Biochemist: The target is a DsrH like protein from an unclassified Methanothrix: MEQDRQLHSDAKGPRVDVFLLTKPPFSERARFCMRLISLSENAVLYLAGDGVYMLLEEALEDLPLNRIVACQEDLEARGVQAKDKTVVLVDFYERLVDDAMNEENKLYAF

The starting nanobody, numbered sequentially along its chain, is: QVQLVESGGRLVQTGGSLRLSCAASGDLSNLFVVGWFRQAPGKEREFVAAILWDGGKTYYADSVAGRFTISRDNAKNTVALQMNSLKPEDTAIYYCAAKNAGGGPDSAPYWGQGTQVTVSS

Folding the sequences together gives this model.
């Protein structure tokens, strides 16, 4: 049973780098985003807007990503189907903001 | 560096309305998002609402959607939270929060000191 207001953290997960990509594959922004991901130890990729088209790219599978999260609304609007390993969220931006506001995380937006 | 100062918290009755304000100052050139979080006694801090600094897109927790509105006054670098149809479960300390993008030394979130909102039955 948790005690009141006592911060009881069994283990804080390792810091993650949060990447938001809204630009399409092969754009200057997407290429830069992918390059920074390849240099990250713990990366989570959030895909929204035209960034969801990255799910069609084979190169995405080669990146050292802990997790891929995609905006359900943007997938549906573009007819893109997420693969089994992609987390699809209705509350995409709420989750993004929660991750970004974690004091240990860094945010990169493209 | 970014500084955030909240104001506007007070006691209101159930069904009432209240407007919170967050003034942002300092170096805002890399600011990505400003938002509101709240923490009730004995509970974890929870997301309430956010606005992207560029473009103004807004996001709300399910528990406040339709009742709360976040907005930005570009001329004054302030972010407001208009809270309508208040319920006792909205009672909490409300924190303004902000995050830069880019991953540099300013990558940690910025937090205000909080403003107390109390909704009586």
């Amino acid at each position: 049973m948790e005690q009141d207001r006592q911060l009881h953290s069994d283990a804080k997960g390792p810091r993650v780098d949060v990447f938001l990509l809204t630009k399409p594959p092969f754009s200057e922004r997407a290429r830069f985003c992918m390059r920074l991901i390849s240099l990250s130890e713990n990366a989570v990729l959030y895909l929204a807007g035209d960034g969801v088209y990255m799910l069609l790219e084979e190169a995405l599978e080669d990146l050292p990503l802990n997790r891929i999260v995609a905006c359900q609304e943007d997938l549906e609007a573009r007819g893109v189907q997420a693969k089994d390993k992609t987390v699809v969220l209705v509350d995409f931006y709420e989750r993004l903001v929660d991750d970004a506001m974690n004091e240990e995380n860094k945010l990169y937006a493209f | 560096q970014v500084q955030l100062v909240e104001s506007g918290g007070r006691l209101v009755q159930t069904g009432g309305s209240l407007r919170l304000s967050c003034a942002a100052s300092g170096d805002l050139s890399n600011l990505f998002v400003v938002g509101w979080f709240r923490q009730a006694p004995g509970k974890e801090r929870e997301f309430v609402a956010a606005i992207l600094w560029d473009g103004g897109k807004t996001y709300y927790a399910d528990s406040v959607a339709g009742r709360f509105t976040i907005s930005r006054d570009n001329a004054k670098n302030t972010v407001a939270l208009q809270m309508n149809s208040l319920k006792p479960e909205d009672t909490a300390i409300y924190y303004c929060a902000a995050k830069n993008a880019g991953g540099g030394p300013d990558s940690a979130p910025y937090w205000g000191q909080g403003t107390q909102v109390t909704v009586s039955s």

Structural biologist: All structures here, and all verdicts on whether a change helps, harms or preserves binding, are computed rather than measured.

Biochemist: What does G103P do in the nanobody's CDR3?

Structural biologist: It scores level with the parent, so it is not kept. Glycine only grazes target K106, L107 and Y108, whereas proline rests against Y108. Binder A101 gains contact with target L107, but binder K99 loses its packing on target M101, perhaps an even trade.

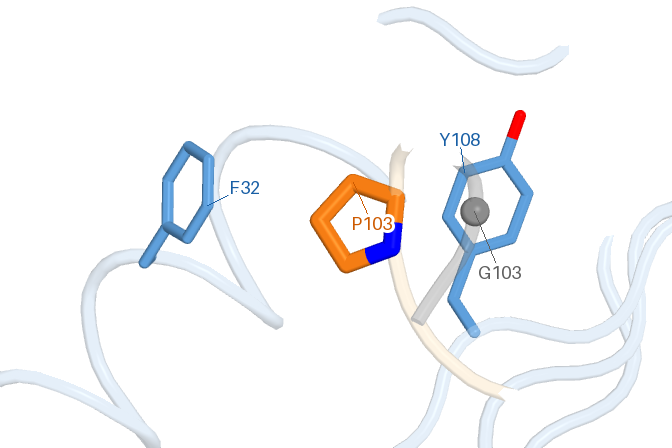
G103P near target F32 and Y108, with the old binder laid onto the new pose; close-ups show old side chains gray, new ones orange and target residues blue. Only one of the repeated predictions is pictured each time, with dashes for its possible hydrogen bonds; only those that persist from model to model count as bonds in the text.

Biochemist: And P109L, further along CDR3?

Structural biologist: The modelled interface improves, making this the parent. Leucine touches target M101 and E103, as proline does, but the pose shifts. Binder V33 reaches target M101, binder Y59 reaches target V97, and binder K99 hydrogen-bonds to the target's N102 backbone. These gains apparently outweigh packing lost by binder F47, K99 and W111.

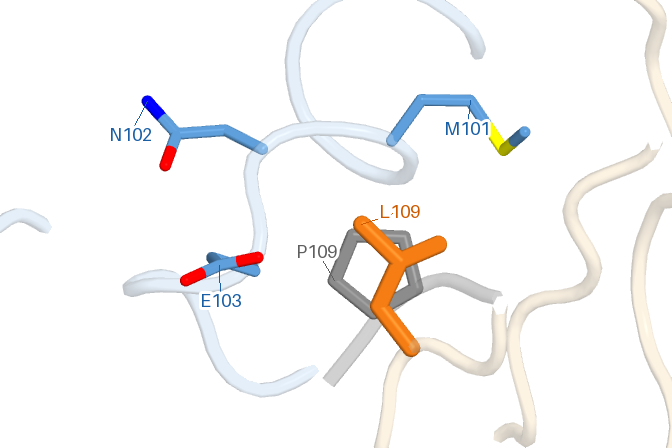
P109L beside target M101, N102 and E103.

Biochemist: What about G103K with S107G, both in CDR3?

Structural biologist: The pair is computed to be unfavorable. Lysine brings a positive charge near target R29, while glycine gives up serine's packing on target K106 and hydrogen bond to the target's L107 backbone. Either could be responsible.

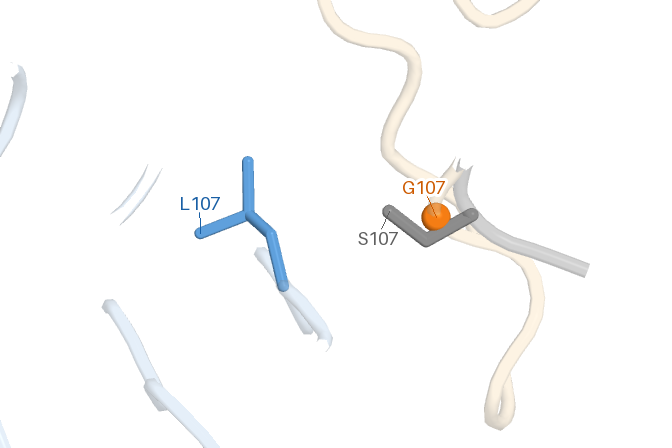
S107G near target L107, with the old binder laid onto the new pose.

Biochemist: How does G103P fare with L109 present?

Structural biologist: Here it is predicted to stabilize the complex, and it is kept. Where glycine brushes target Y108, proline lies against target F32 and F110, and binder G102 adds a backbone hydrogen bond to target A109. The shifted pose may be what lets the ring reach these aromatics.

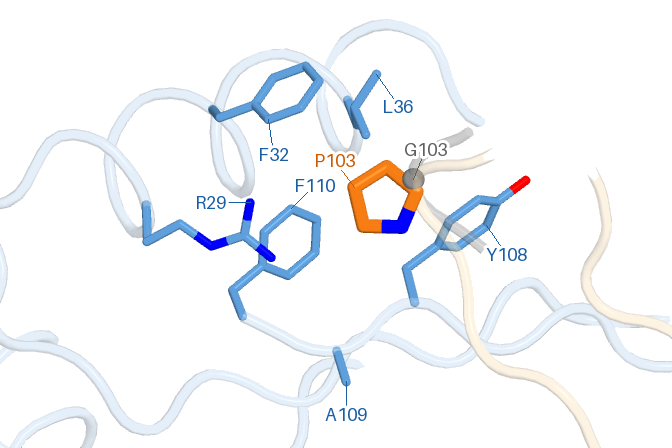
G103P among target R29, F32, L36, Y108, A109 and F110.

Biochemist: Suppose CDR3 takes A101S and L109K together?

Structural biologist: That variant scores far below the parent, with no reliable pose. In the parent, binder A101 touches target L107, and binder L109 touches target M101 and E103. Making these contacts polar may be costly, but the effects cannot be separated.

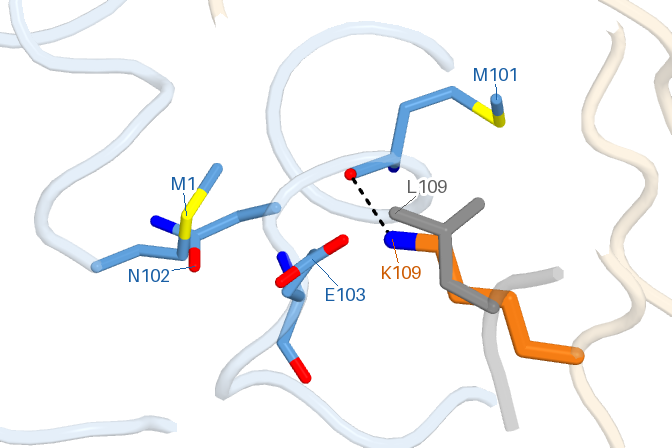
L109K near target M1, M101, N102 and E103.

Biochemist: What happens with F32A in the binder's CDR1?

Structural biologist: The modelled interface deteriorates sharply. Phenylalanine nestles against target L20, L96 and L107; alanine scarcely reaches L107, and the pose moves. This leucine cluster seems to need a large nonpolar partner.

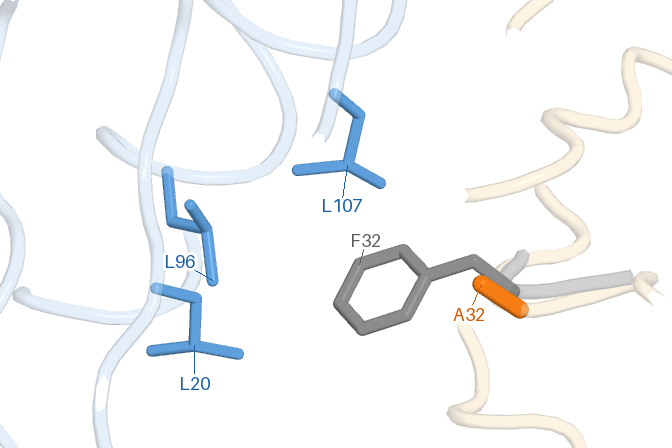
Binder F32A facing target L20, L96 and L107.

Biochemist: And its neighbor, with V33Y?

Structural biologist: It is computed to be highly unfavorable. Valine sits against target V97 and M101, but with tyrosine the binder cannot be placed confidently. The ring may be too bulky for that space.

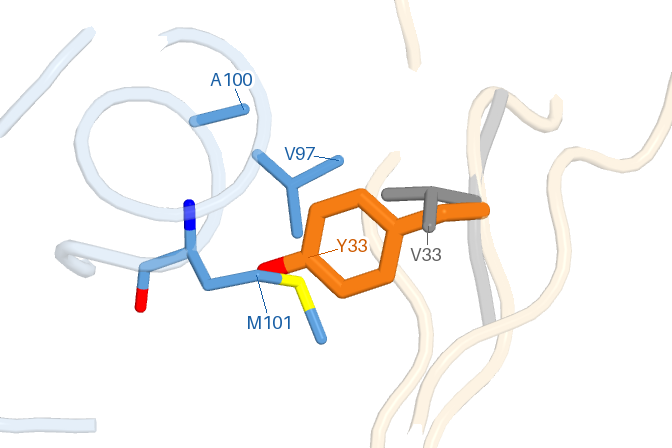
V33Y near target V97, A100 and M101, with the variant laid onto the parent's pose.

Biochemist: How does L52S in CDR2 compare?

Structural biologist: It is predicted to destabilize the complex greatly. Leucine leans on target Y93, whereas serine makes no lasting contact. Binder K57 now touches Y93, but apparently cannot replace leucine's nonpolar surface.

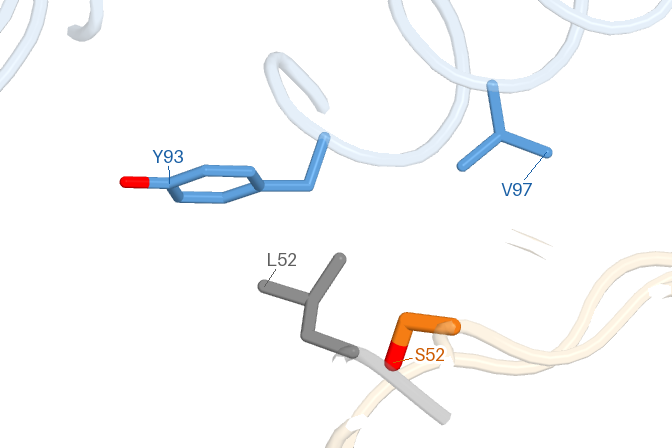
L52S beside target Y93 and V97.

Biochemist: What comes of L109T in CDR3?

Structural biologist: It scores below the parent. Threonine retains leucine's contact with target E103 but loses M101, suggesting that a short, partly polar side chain covers the methionine poorly. Added packing between binder S107 and target L107 does not compensate.

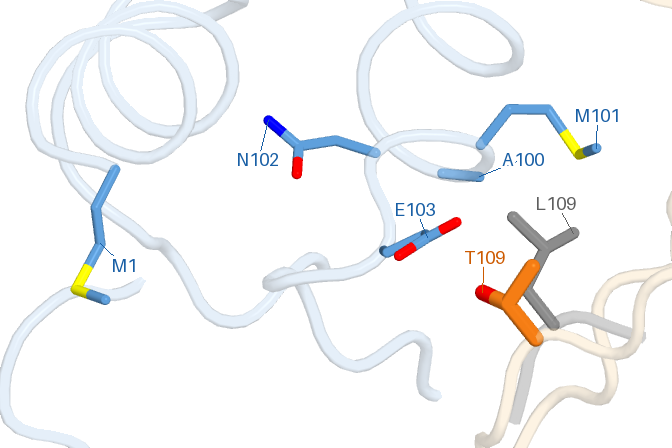
L109T near target M1, A100, M101, N102 and E103.

Biochemist: And S107K in the same loop?

Structural biologist: The modelled interface deteriorates badly. Serine touches target K106 and hydrogen-bonds to the target's L107 backbone; lysine holds neither. Binder G102 also loses its bond to target A109, and binder P103 leaves target F110. A long, positive side chain probably sits poorly beside the target's lysine.

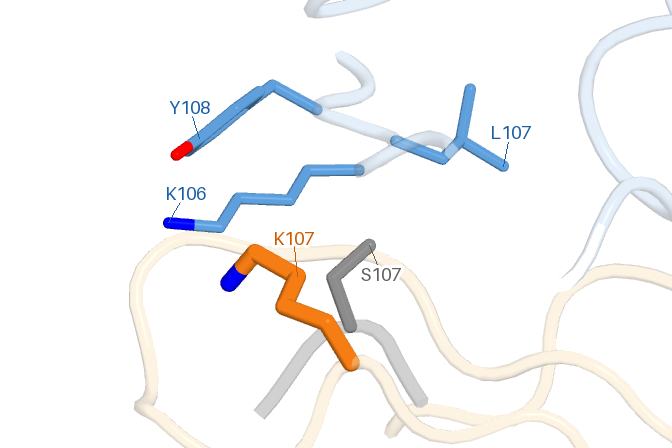
S107K alongside target K106, L107 and Y108.

Biochemist: What if Y59L in CDR2 accompanies P103S in CDR3?

Structural biologist: Together they are computed to be unfavorable. Leucine preserves tyrosine's contacts with target Y93, E94 and V97. Serine trades target F32 and F110 for Y108, and the bond from binder G102 to target A109 disappears. That points toward P103S without clearing Y59L.

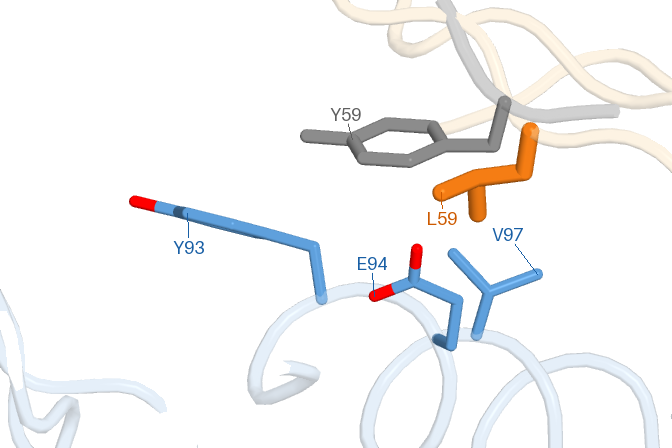
Y59L against target Y93, E94 and V97.

Biochemist: How about P103D alone?

Structural biologist: It scores far below the parent. Proline's packing on target F32 and F110 gives way to glancing contact with F32 and Y108, and binder G102 again loses its bond to target A109. A carboxylate likely suits this aromatic patch poorly, and proline may also help shape the loop.

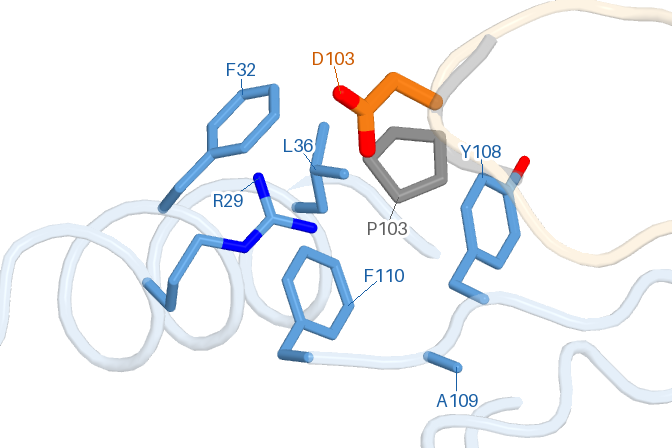
P103D among target R29, F32, L36, Y108, A109 and F110.

Biochemist: What does A101M with L109K give?

Structural biologist: The pair is predicted to destabilize the complex severely. No trustworthy pose remains to compare with alanine's contact on target L107 or leucine's on target M101 and E103. Both variants containing L109K behave this way, making it suspect, though each also changes binder A101.

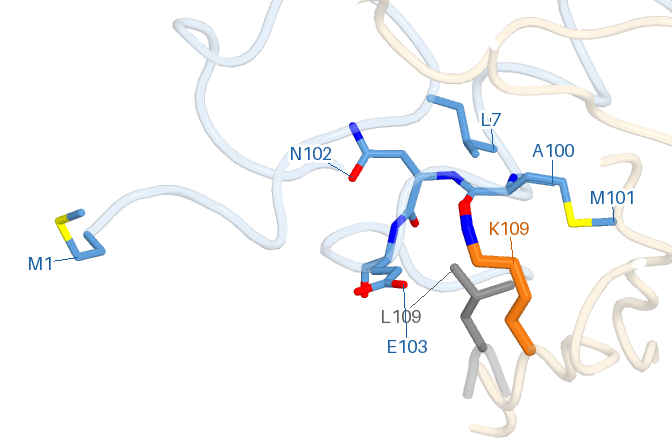
L109K near target M1, L7, A100, M101, N102 and E103.

Biochemist: And P105S with L109F, also in CDR3?

Structural biologist: This variant scores above the parent and replaces it. Neither proline nor serine at binder position 105 holds a target contact. Phenylalanine meets target M101 and E103, as leucine does, and binder F32 gains target A100. An aromatic ring against methionine is plausible chemistry, but serine could contribute through loop shape.

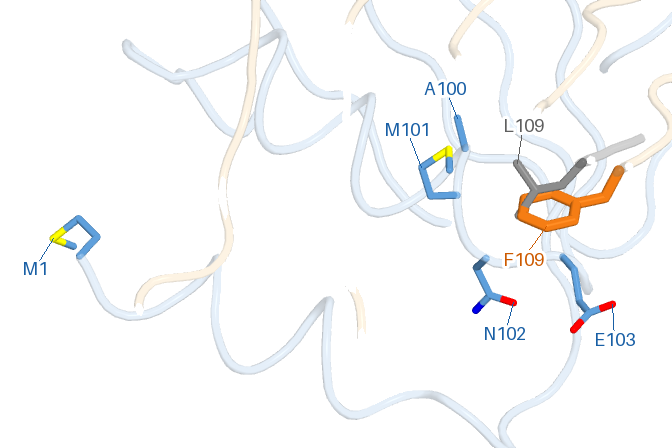
L109F near target M1, A100, M101, N102 and E103.

Biochemist: What about G102S with F109Y in that loop?

Structural biologist: The modelled interface deteriorates greatly. Tyrosine keeps phenylalanine's contacts, adding target N102 and a hydrogen bond to the target's M101 backbone. Serine keeps glycine's backbone bond to target L107 but loses the one to A109. That loss may outweigh the additions, though neither change is isolated.

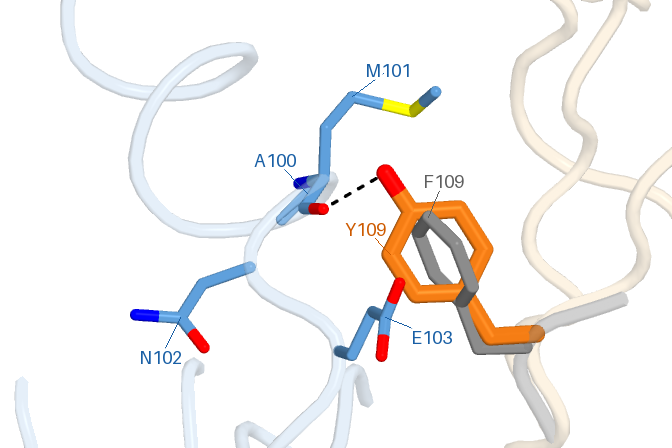
F109Y beside target A100, M101, N102 and E103.

Biochemist: How do N100I and G104E fare together in CDR3?

Structural biologist: They are computed to be favorable, and both carry forward. Isoleucine, like asparagine, only skims target L107. Glutamate forms a salt bridge with target R29, where glycine has no steady contact. Binder P103 also gains target L36 and Y108, and binder S107 gains a backbone hydrogen bond to target K106. The charge pairing is an attractive explanation, but isoleucine may share the credit.

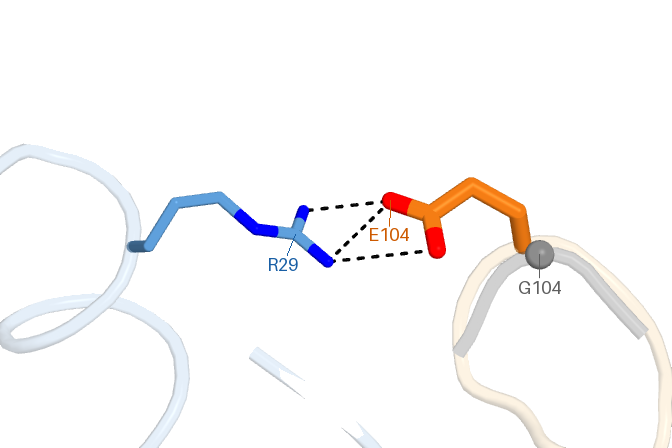
G104E and target R29.

Biochemist: What does K99R do near the start of CDR3?

Structural biologist: It is predicted to destabilize the complex. Arginine keeps lysine's hydrogen bonds to the target backbone at A100, N102 and N105, but no longer packs against A100. Binder G102 loses its bonds to target L107 and A109, and binder P103 loses target L36. The larger tip may push the loop out of alignment.

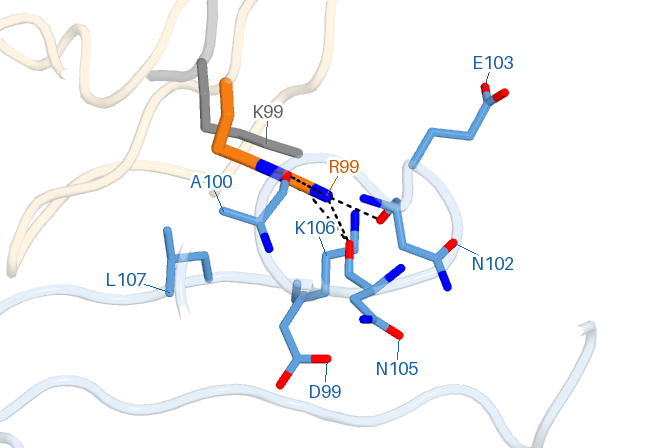
K99R among target D99, A100, N102, E103, N105, K106 and L107.

Biochemist: And G102Y?

Structural biologist: It scores far below the parent. The backbone bond to target L107 survives, but that to A109 goes, along with binder E104's salt bridge and binder P103's contact with target L36. Serine here also loses the A109 bond, suggesting that glycine lets the loop lie along the target strand.

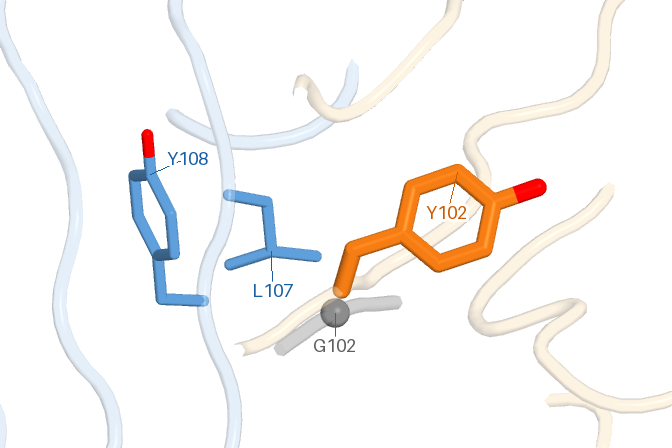
G102Y beside target L107 and Y108.

Biochemist: Which design comes out best overall?

Structural biologist: The one carrying N100I, G103P, G104E, P105S and P109F. It scores far above the start, with a confidently predicted interface: QVQLVESGGRLVQTGGSLRLSCAASGDLSNLFVVGWFRQAPGKEREFVAAILWDGGKTYYADSVAGRFTISRDNAKNTVALQMNSLKPEDTAIYYCAAKIAGPESDSAFYWGQGTQVTVSS

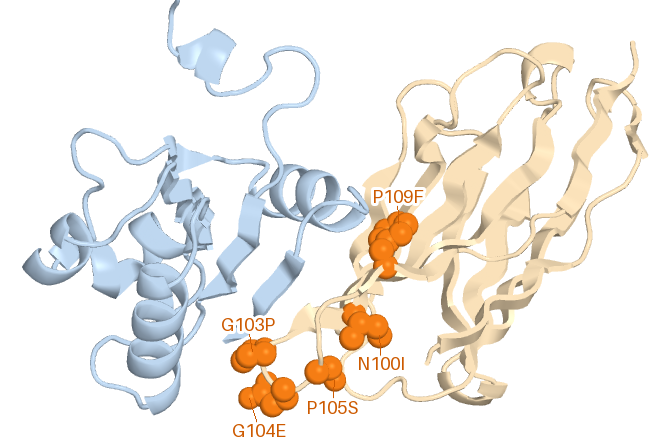
The final complex, with the target pale blue, the binder pale orange and side chains differing from the start as orange spheres.

Biochemist: So what does this target want from a binder?

Structural biologist: The predictions favor nonpolar packing around a CDR3 that hydrogen-bonds to the target backbone. Binder F32 supplies a large ring for target L20, L96 and L107. Compact binder V33 and a sizable hydrophobe at binder 109, leucine or phenylalanine, cover target M101. Binder L52 and Y59 supply hydrophobic surface for the target helix bearing Y93 and V97.

Within the binder's CDR3, the models prefer lysine at 99 for the target backbone at A100, N102 and N105, glycine at 102 to pair with target L107 and A109, and proline at 103 for target F32, L36, Y108 and F110. A small serine at binder 107 bonds to the target strand, and glutamate at binder 104 complements target R29, though its benefit is seen only alongside N100I.

The predictions disfavor shrinking binder F32 or L52, enlarging binder V33, K99 or G102, and putting charge at binder 103 or 107. At binder 109, threonine is computed to be unfavorable, and lysine probably is too.